User: I have a nanobody designed against a DUF4296 domain-containing protein from Protochlamydia.

Target: MNRYRHVFFLIGCFLFLTSCGPKSLEDYKEEGKGITRSLIQELREIRNRDQLLASTSLLQKRFDQLVFVMIGAREFQYKYPNMESHELTLADHELSDKLRIELNRIYHIEGAKQIIEKCQEMALNRLDACEKKLSK

Starting nanobody: QVQLVESGGGVVQPGRSLRLSCAASGFSVSTYDMGWYRQAPGKQRELVAYIYTLYNSIRYADSVKGRFTISRDNSKNTMYLQMNSLKPEDTAVYYCARLNFRSDDAAYWGQGTQVTVSS

This is the structural model for those sequences.
Amino acid sequence: MNRYRHVFFLIGCFLFLTSCGPKSLEDYKEEGKGITRSLIQELREIRNRDQLLASTSLLQKRFDQLVFVMIGAREFQYKYPNMESHELTLADHELSDKLRIELNRIYHIEGAKQIIEKCQEMALNRLDACEKKLSK
Amino acid sequence: QVQLVESGGGVVQPGRSLRLSCAASGFSVSTYDMGWYRQAPGKQRELVAYIYTLYNSIRYADSVKGRFTISRDNSKNTMYLQMNSLKPEDTAVYYCARLNFRSDDAAYWGQGTQVTVSS
């Protein structure tokens, strides 16, 4: 039993080291930035209602990915509440601005709010569930 | 239940300061994109300031830059709007909001608090 637990632990550590490495709030931030850059490029291709409707599956995927990262970051911060994070850089602020500019532009397309809200629905439900769980 | 309750409004003379508070329940103020809106009589509701959680990005409407400051206090689960150098054109009902994901649109609103700036 003790030998089996030591072997299992060593195997788990090896797999764990090859698949997950240390995570930090900065790791989640960098992953979120990568997804955000992709989303910005995809949003820039949307100039009218037909293009928006053609993009809904892709947009849903991006919102799901972004919320998945946000949930991971919240759970990590809950687990390690004393871990510090770096302050936002000028480049971080500029990336956030680009995303907001593109989304605000798209919201001027006829019916876009309803279409975008539908794309976000599952992601936002998961985020709300996470928030309720962590508020206990 | 997501709830947002504003307080701190009032009647003040031009040049004075007010601090608005938005007490949140049902979620953490540090986890969602949030903002302050205002609606002056006969005007459309406008976004005054927002904070974008993933990057902690803060932005202000041009009309309030340098005078207003948005902040959050996680221990009190409260968002603030510090309003300095108030002008008569700042007179409005101020609303806090939890924003739609990654946009300026609000998903949840408070009931609002009146700010009146007059001599």

How does it sit on the target?

Advisor: It lies across a mostly helical surface. Every structure and change in binding described here is predicted, not measured. Numbering is sequential along each chain, with no antibody scheme.

In the binder's CDR3, Phe101 rests against target Phe63, Leu66, Val67 and Met70, while Arg98, Asp104 and Asp105 form salt bridges with target Asp128, Arg100 and Lys113, respectively. In CDR2, Arg59 pairs with target Asp97, and Tyr50 and Tyr52 lie against target Arg100 and Ser96. CDR1 reaches target Leu127, Asp128 and Glu131 through Tyr32.

User: What does R102G in CDR3 do?

Advisor: The variant ranks higher than the start and becomes the current lead. Binder Arg102 packs against target Leu99, whereas glycine only grazes Leu99, Arg100 and Leu103. Binder Thr53 also gains contact with target Met70. A long, positive side chain may be a burden beside these leucines and the target's own arginine.

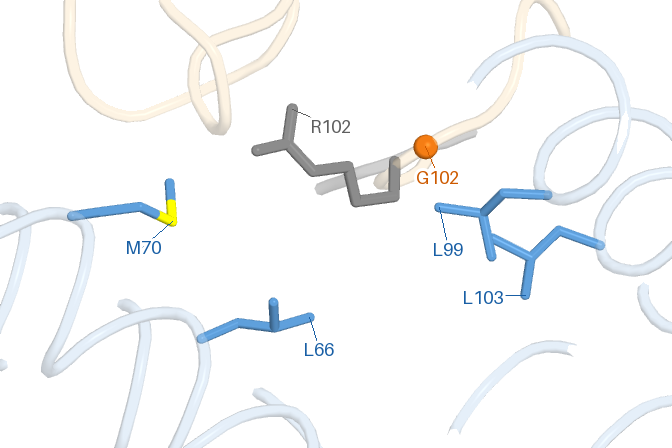
R102G near target Leu99 and Leu103, with the old side chain gray, the new residue orange and target residues blue. In every panel, a dashed line is a polar contact in that particular model; the text goes by what most predictions agree on, which may be fewer bonds.

User: What about T53W in CDR2?

Advisor: It scores below the current lead, so threonine stays. Both side chains contact target Met70, and binder Tyr55 picks up target Ser96. The much larger indole finds no additional partner, so its bulk may be awkward here, though the contacts show no clear cause.

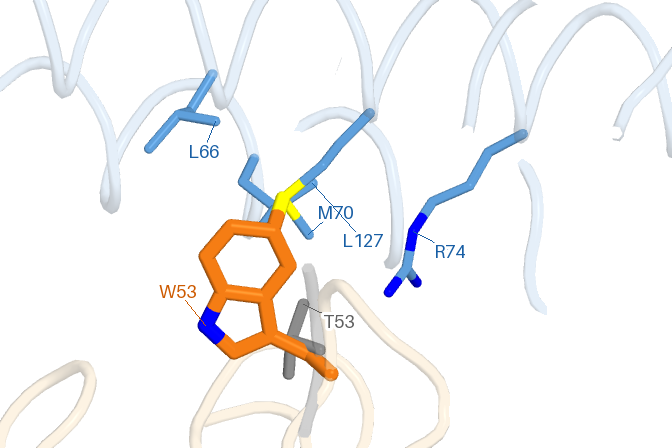
T53W beside target Leu66, Met70 and Arg74.

User: How does D104M in CDR3 fare?

Advisor: The calculation strongly disfavors it. Binder Asp104 forms a salt bridge with target Arg100 and a hydrogen bond with Asn104. The methionine variant cannot be placed reliably, so its contacts are unknown, but an uncharged, greasy side chain is an unlikely replacement for that carboxylate.

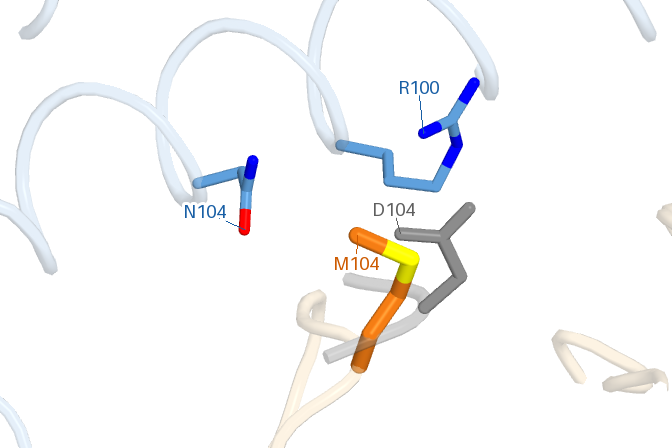
D104M with target Arg100 and Asn104.

User: And F101M, in the same loop?

Advisor: It ranks about level with the current lead and is not kept. In the lead, binder Phe101 rests on target Phe63 and Leu66. Methionine instead lies against target Gln120 and Leu124, with a backbone hydrogen bond to Gln120. Other contacts appear too, including a bond from the binder's Ala106 backbone to target Lys113. These gains may offset the missing ring.

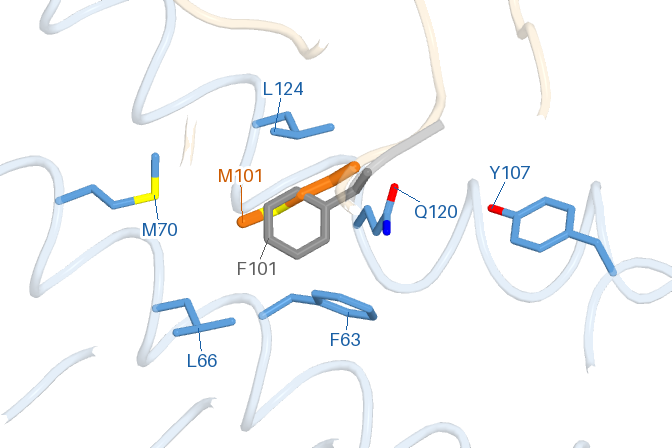
F101M among target Phe63, Leu66, Gln120 and Leu124.

User: What happens with T31K in CDR1?

Advisor: The modelled interface deteriorates. Binder Thr31 sits against target Leu127 and Asp128 and hydrogen-bonds to the latter. Lysine touches target Leu124 and Asp128, but loses the bond and forms no salt bridge. Binder Thr53 also loses target Met70. The short hydroxyl seems better placed for this aspartate than a distant amine.

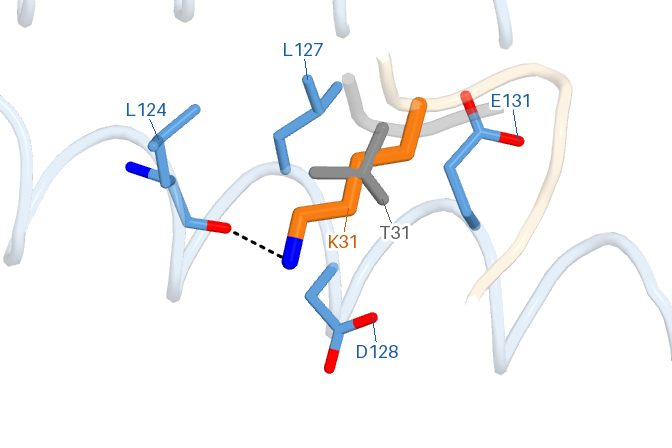
T31K near target Leu124, Leu127 and Asp128.

User: How does F101D compare?

Advisor: It ranks far lower, and the prediction settles on no dependable arrangement. The binder gives up the ring that covers target Phe63 and Leu66. Since methionine is tolerated here, the likely problem is burying a short, charged group against a hydrophobic patch.

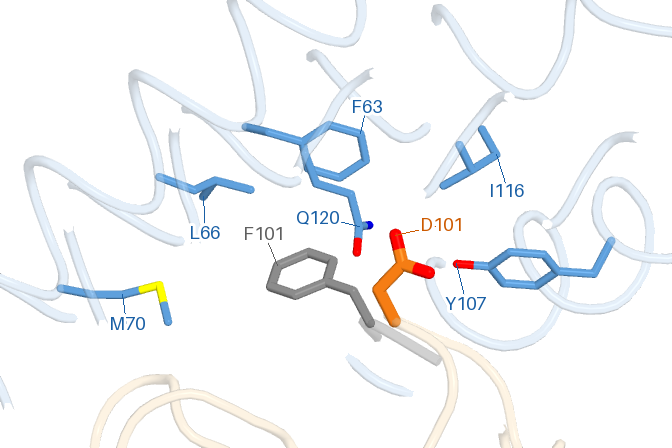
F101D laid onto the earlier design's pose, near target Phe63, Leu66 and Met70.

User: What is the effect of N100V in CDR3?

Advisor: The ranking is essentially unchanged, and asparagine stays. Valine keeps binder Asn100's contact with target Tyr107 and adds Glu117. Binder Phe101 reaches target Leu124, and the backbones of binder Phe101 and Ala106 bond to target Gln120 and Lys113. Extra contacts do not necessarily lift a design.

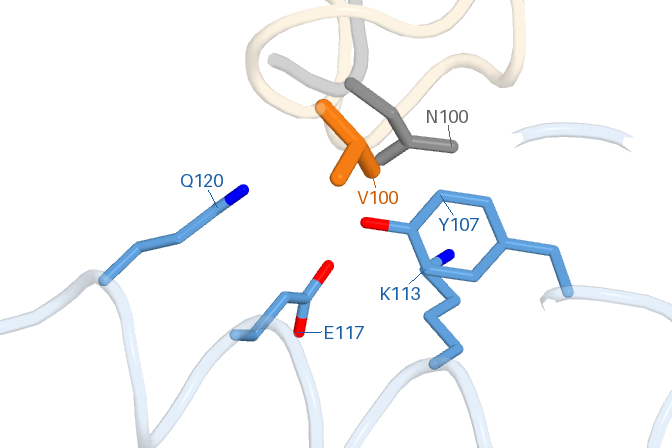
N100V beside target Tyr107 and Glu117.

User: And Y52S in CDR2?

Advisor: This substitution is favored by the calculation and joins R102G in the current lead. By this stage binder Tyr52 only brushes target Ser96 and Arg100, as does serine. The gains lie elsewhere: target Arg100 acquires a salt bridge from binder Asp33 and a hydrogen bond from the Ser103 backbone, while binder Phe101 meets target Leu124. Removing an underused ring may let its neighbours settle closer.

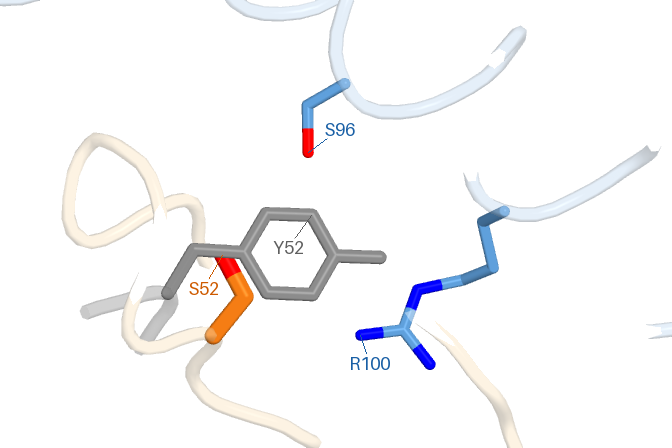
Y52S with target Ser96 and Arg100.

User: Where does S103N in CDR3 rank?

Advisor: About even with the current lead, so serine remains. Both residues bond through their backbone to target Arg100. Asparagine trades a hydrogen bond with target Asn104 for one with Tyr107, and adds packing against Leu103 and Asn104. Either small polar side chain appears adequate.

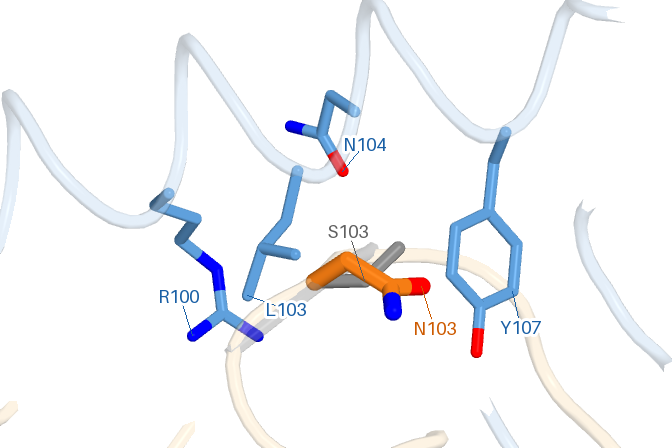
S103N among target Arg100, Leu103, Asn104 and Tyr107.

User: What does L54I in CDR2 do?

Advisor: It ranks lower. Leucine and isoleucine both contact target Leu66, so the contacts do not explain the difference. Isoleucine branches closer to the backbone, which might suit this loop less well.

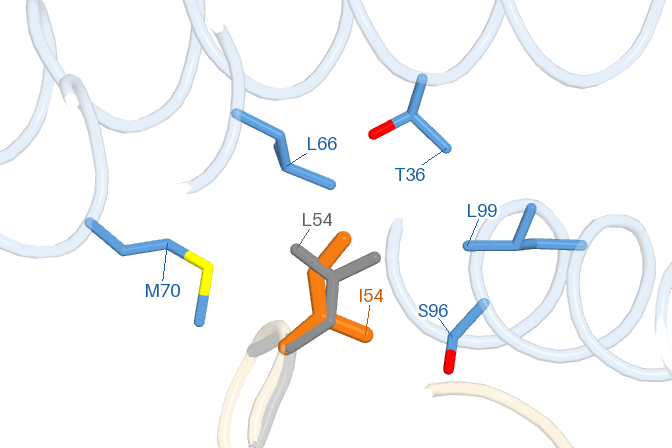
L54I near target Leu66, Ser96 and Leu99.

User: What if T31K is made on the lead that carries Y52S?

Advisor: Here it scores far below the current lead. Lysine again gives up threonine's hydrogen bond to target Asp128 and its contact with Leu127, although it now bonds to Asn125. Among other shifts, binder Tyr32 loses target Leu124, and binder Asp33 loses its salt bridge to target Arg100. That bridge arrives with Y52S, so this lead may have more to lose.

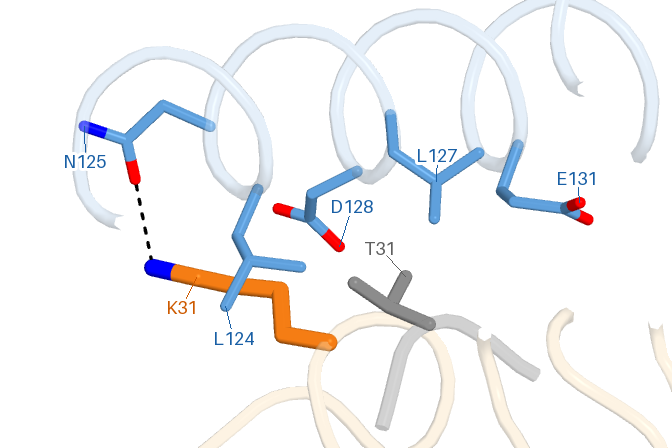
T31K beside target Leu124, Asn125 and Asp128.

User: How about D105R in CDR3?

Advisor: The modelled interface deteriorates sharply. Binder Asp105 lies against target Tyr107 and pairs with Lys113. Arginine keeps target Tyr107, touches Asn104 and hydrogen-bonds to His108, but the salt bridge is gone. Reversing the charge near a lysine probably costs more than the new contacts return.

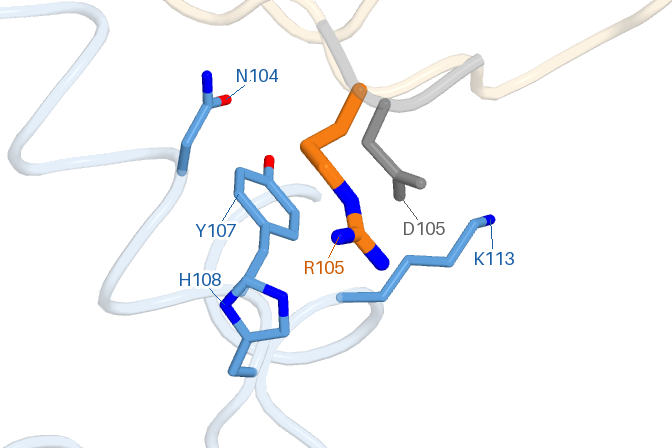
D105R with target Asn104, Tyr107, His108 and Lys113.

User: And R59L in CDR2?

Advisor: It is heavily disfavored by the calculation. Binder Arg59 rests on target His93 and forms a salt bridge with Asp97, while leucine holds no lasting contact. Binder Asp33 and Ser103 also lose their links to target Arg100, suggesting that the arginine helps position a wider stretch of the interface.

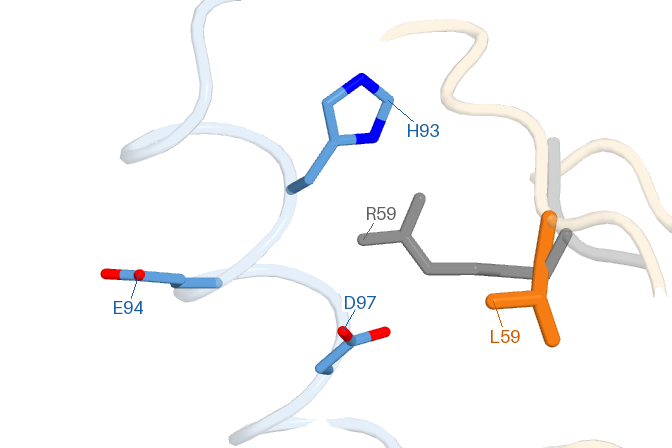
R59L near target His93 and Asp97.

User: What comes of G102K?

Advisor: The variant ranks far lower. Lysine hydrogen-bonds to target Ser96 and presses against Ser96, Leu99 and Arg100, where glycine makes only glancing contact. Both lysine and arginine trail glycine here, which points to crowding, repulsion from target Arg100, or a backbone shape that glycine adopts more easily.

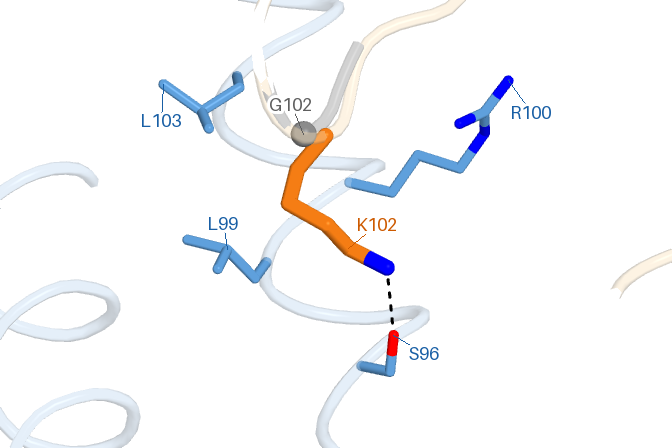
G102K among target Ser96, Leu99 and Arg100.

User: How does R59Y fare?

Advisor: It scores far below the current lead. Tyrosine finds no stable partner to replace arginine's contacts with target His93 and Asp97. With both an aliphatic and an aromatic replacement falling short, the positive charge and its reach are probably what matter.

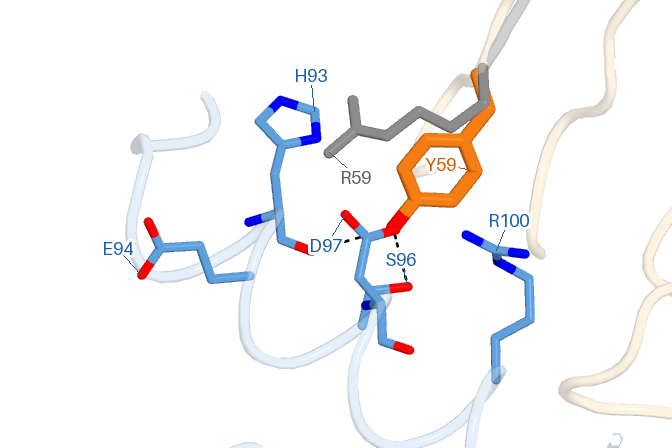
R59Y beside target His93, Glu94 and Asp97.

User: What about D105E?

Advisor: The modelled interface improves, and this variant becomes the current lead. Glutamate packs against target Tyr107 and Lys113, though without aspartate's salt bridge. Binder Asn100 gains a hydrogen bond to target Glu117, and binder Tyr55 shifts from target Lys33 and Thr36 to Asp92. The longer side chain may allow a better overall fit while keeping negative charge near the lysine.

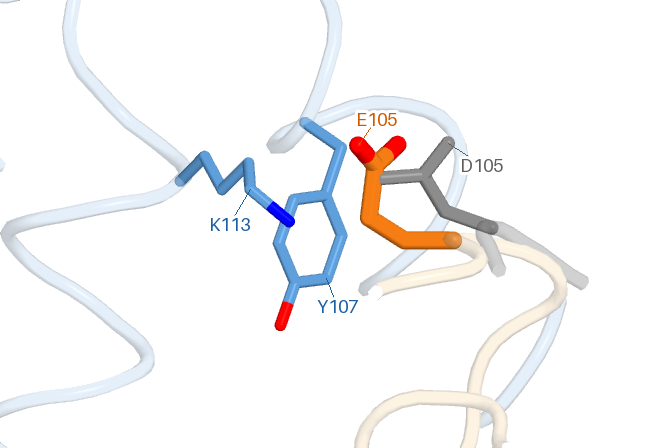
D105E with target Tyr107 and Lys113.

User: What does D104L do on that lead?

Advisor: It ranks much lower. Leucine touches target Arg100 and keeps the backbone bond to Asn104, but loses aspartate's salt bridge and side-chain hydrogen bond. A new bond from binder Tyr50 to target Arg100 does not rescue it. As with methionine, the missing carboxylate is the likely cause.

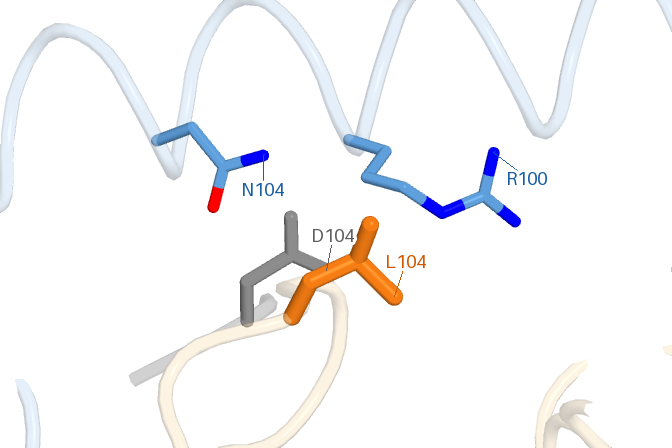
D104L beside target Arg100 and Asn104.

User: And F101M with Glu105 in place?

Advisor: The calculation has no clear preference, so phenylalanine stays. Methionine retains target Met70, Leu124 and the backbone bond to Gln120, while letting go of Phe63 and Leu66. Binder Ser28 and Ser30 gain hydrogen bonds to target Asp128 and Glu131. Position 101 again seems to need hydrophobic bulk more than aromaticity.

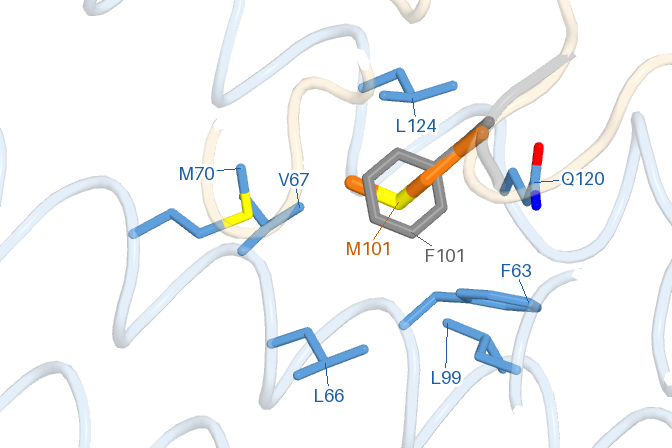
F101M among target Phe63, Leu66, Met70, Gln120 and Leu124.

User: Which design ranks highest overall?

Advisor: The one combining Y52S, R102G and D105E. It scores far above the start, and its interface is predicted with confidence.

Final nanobody: QVQLVESGGGVVQPGRSLRLSCAASGFSVSTYDMGWYRQAPGKQRELVAYISTLYNSIRYADSVKGRFTISRDNSKNTMYLQMNSLKPEDTAVYYCARLNFGSDEAAYWGQGTQVTVSS

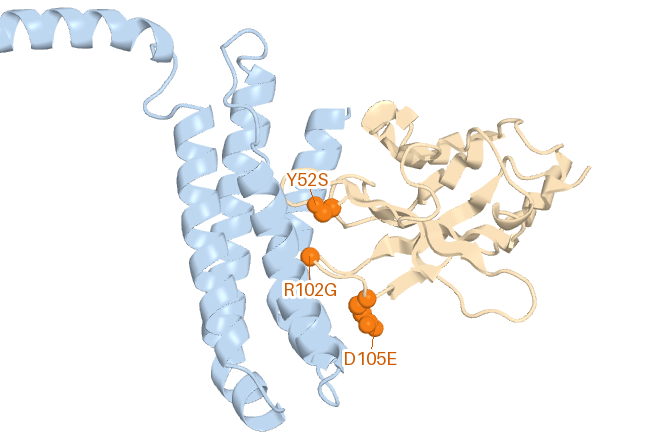
The final complex, with the target pale blue, the binder pale orange and side chains that differ from the start as orange spheres.

User: What does this target want from a binder?

Advisor: The predictions favor a hydrophobic anchor supported by matched charges. Binder position 101 suits phenylalanine or methionine, facing the patch formed by target Phe63, Leu66, Met70 and Leu124. Binder Asp104 complements target Arg100 and Asn104, and binder Arg59 complements target Asp97. At binder position 105, an acid is favored near target Lys113, glutamate above aspartate. Binder Thr31 supplies a short hydrogen-bonding group for target Asp128, and binder Leu54 covers target Leu66.

Beside target Arg100, the binder does better with small residues, serine at 52 and glycine at 102. Binder positions 100 and 103 tolerate valine and asparagine, respectively.

The predictions argue against an acid at binder position 101, hydrophobic replacements at 104, losing the arginine at 59, and long positive side chains at 31, 102 or 105. Tryptophan at 53 and isoleucine at 54 are also disfavored, though less severely.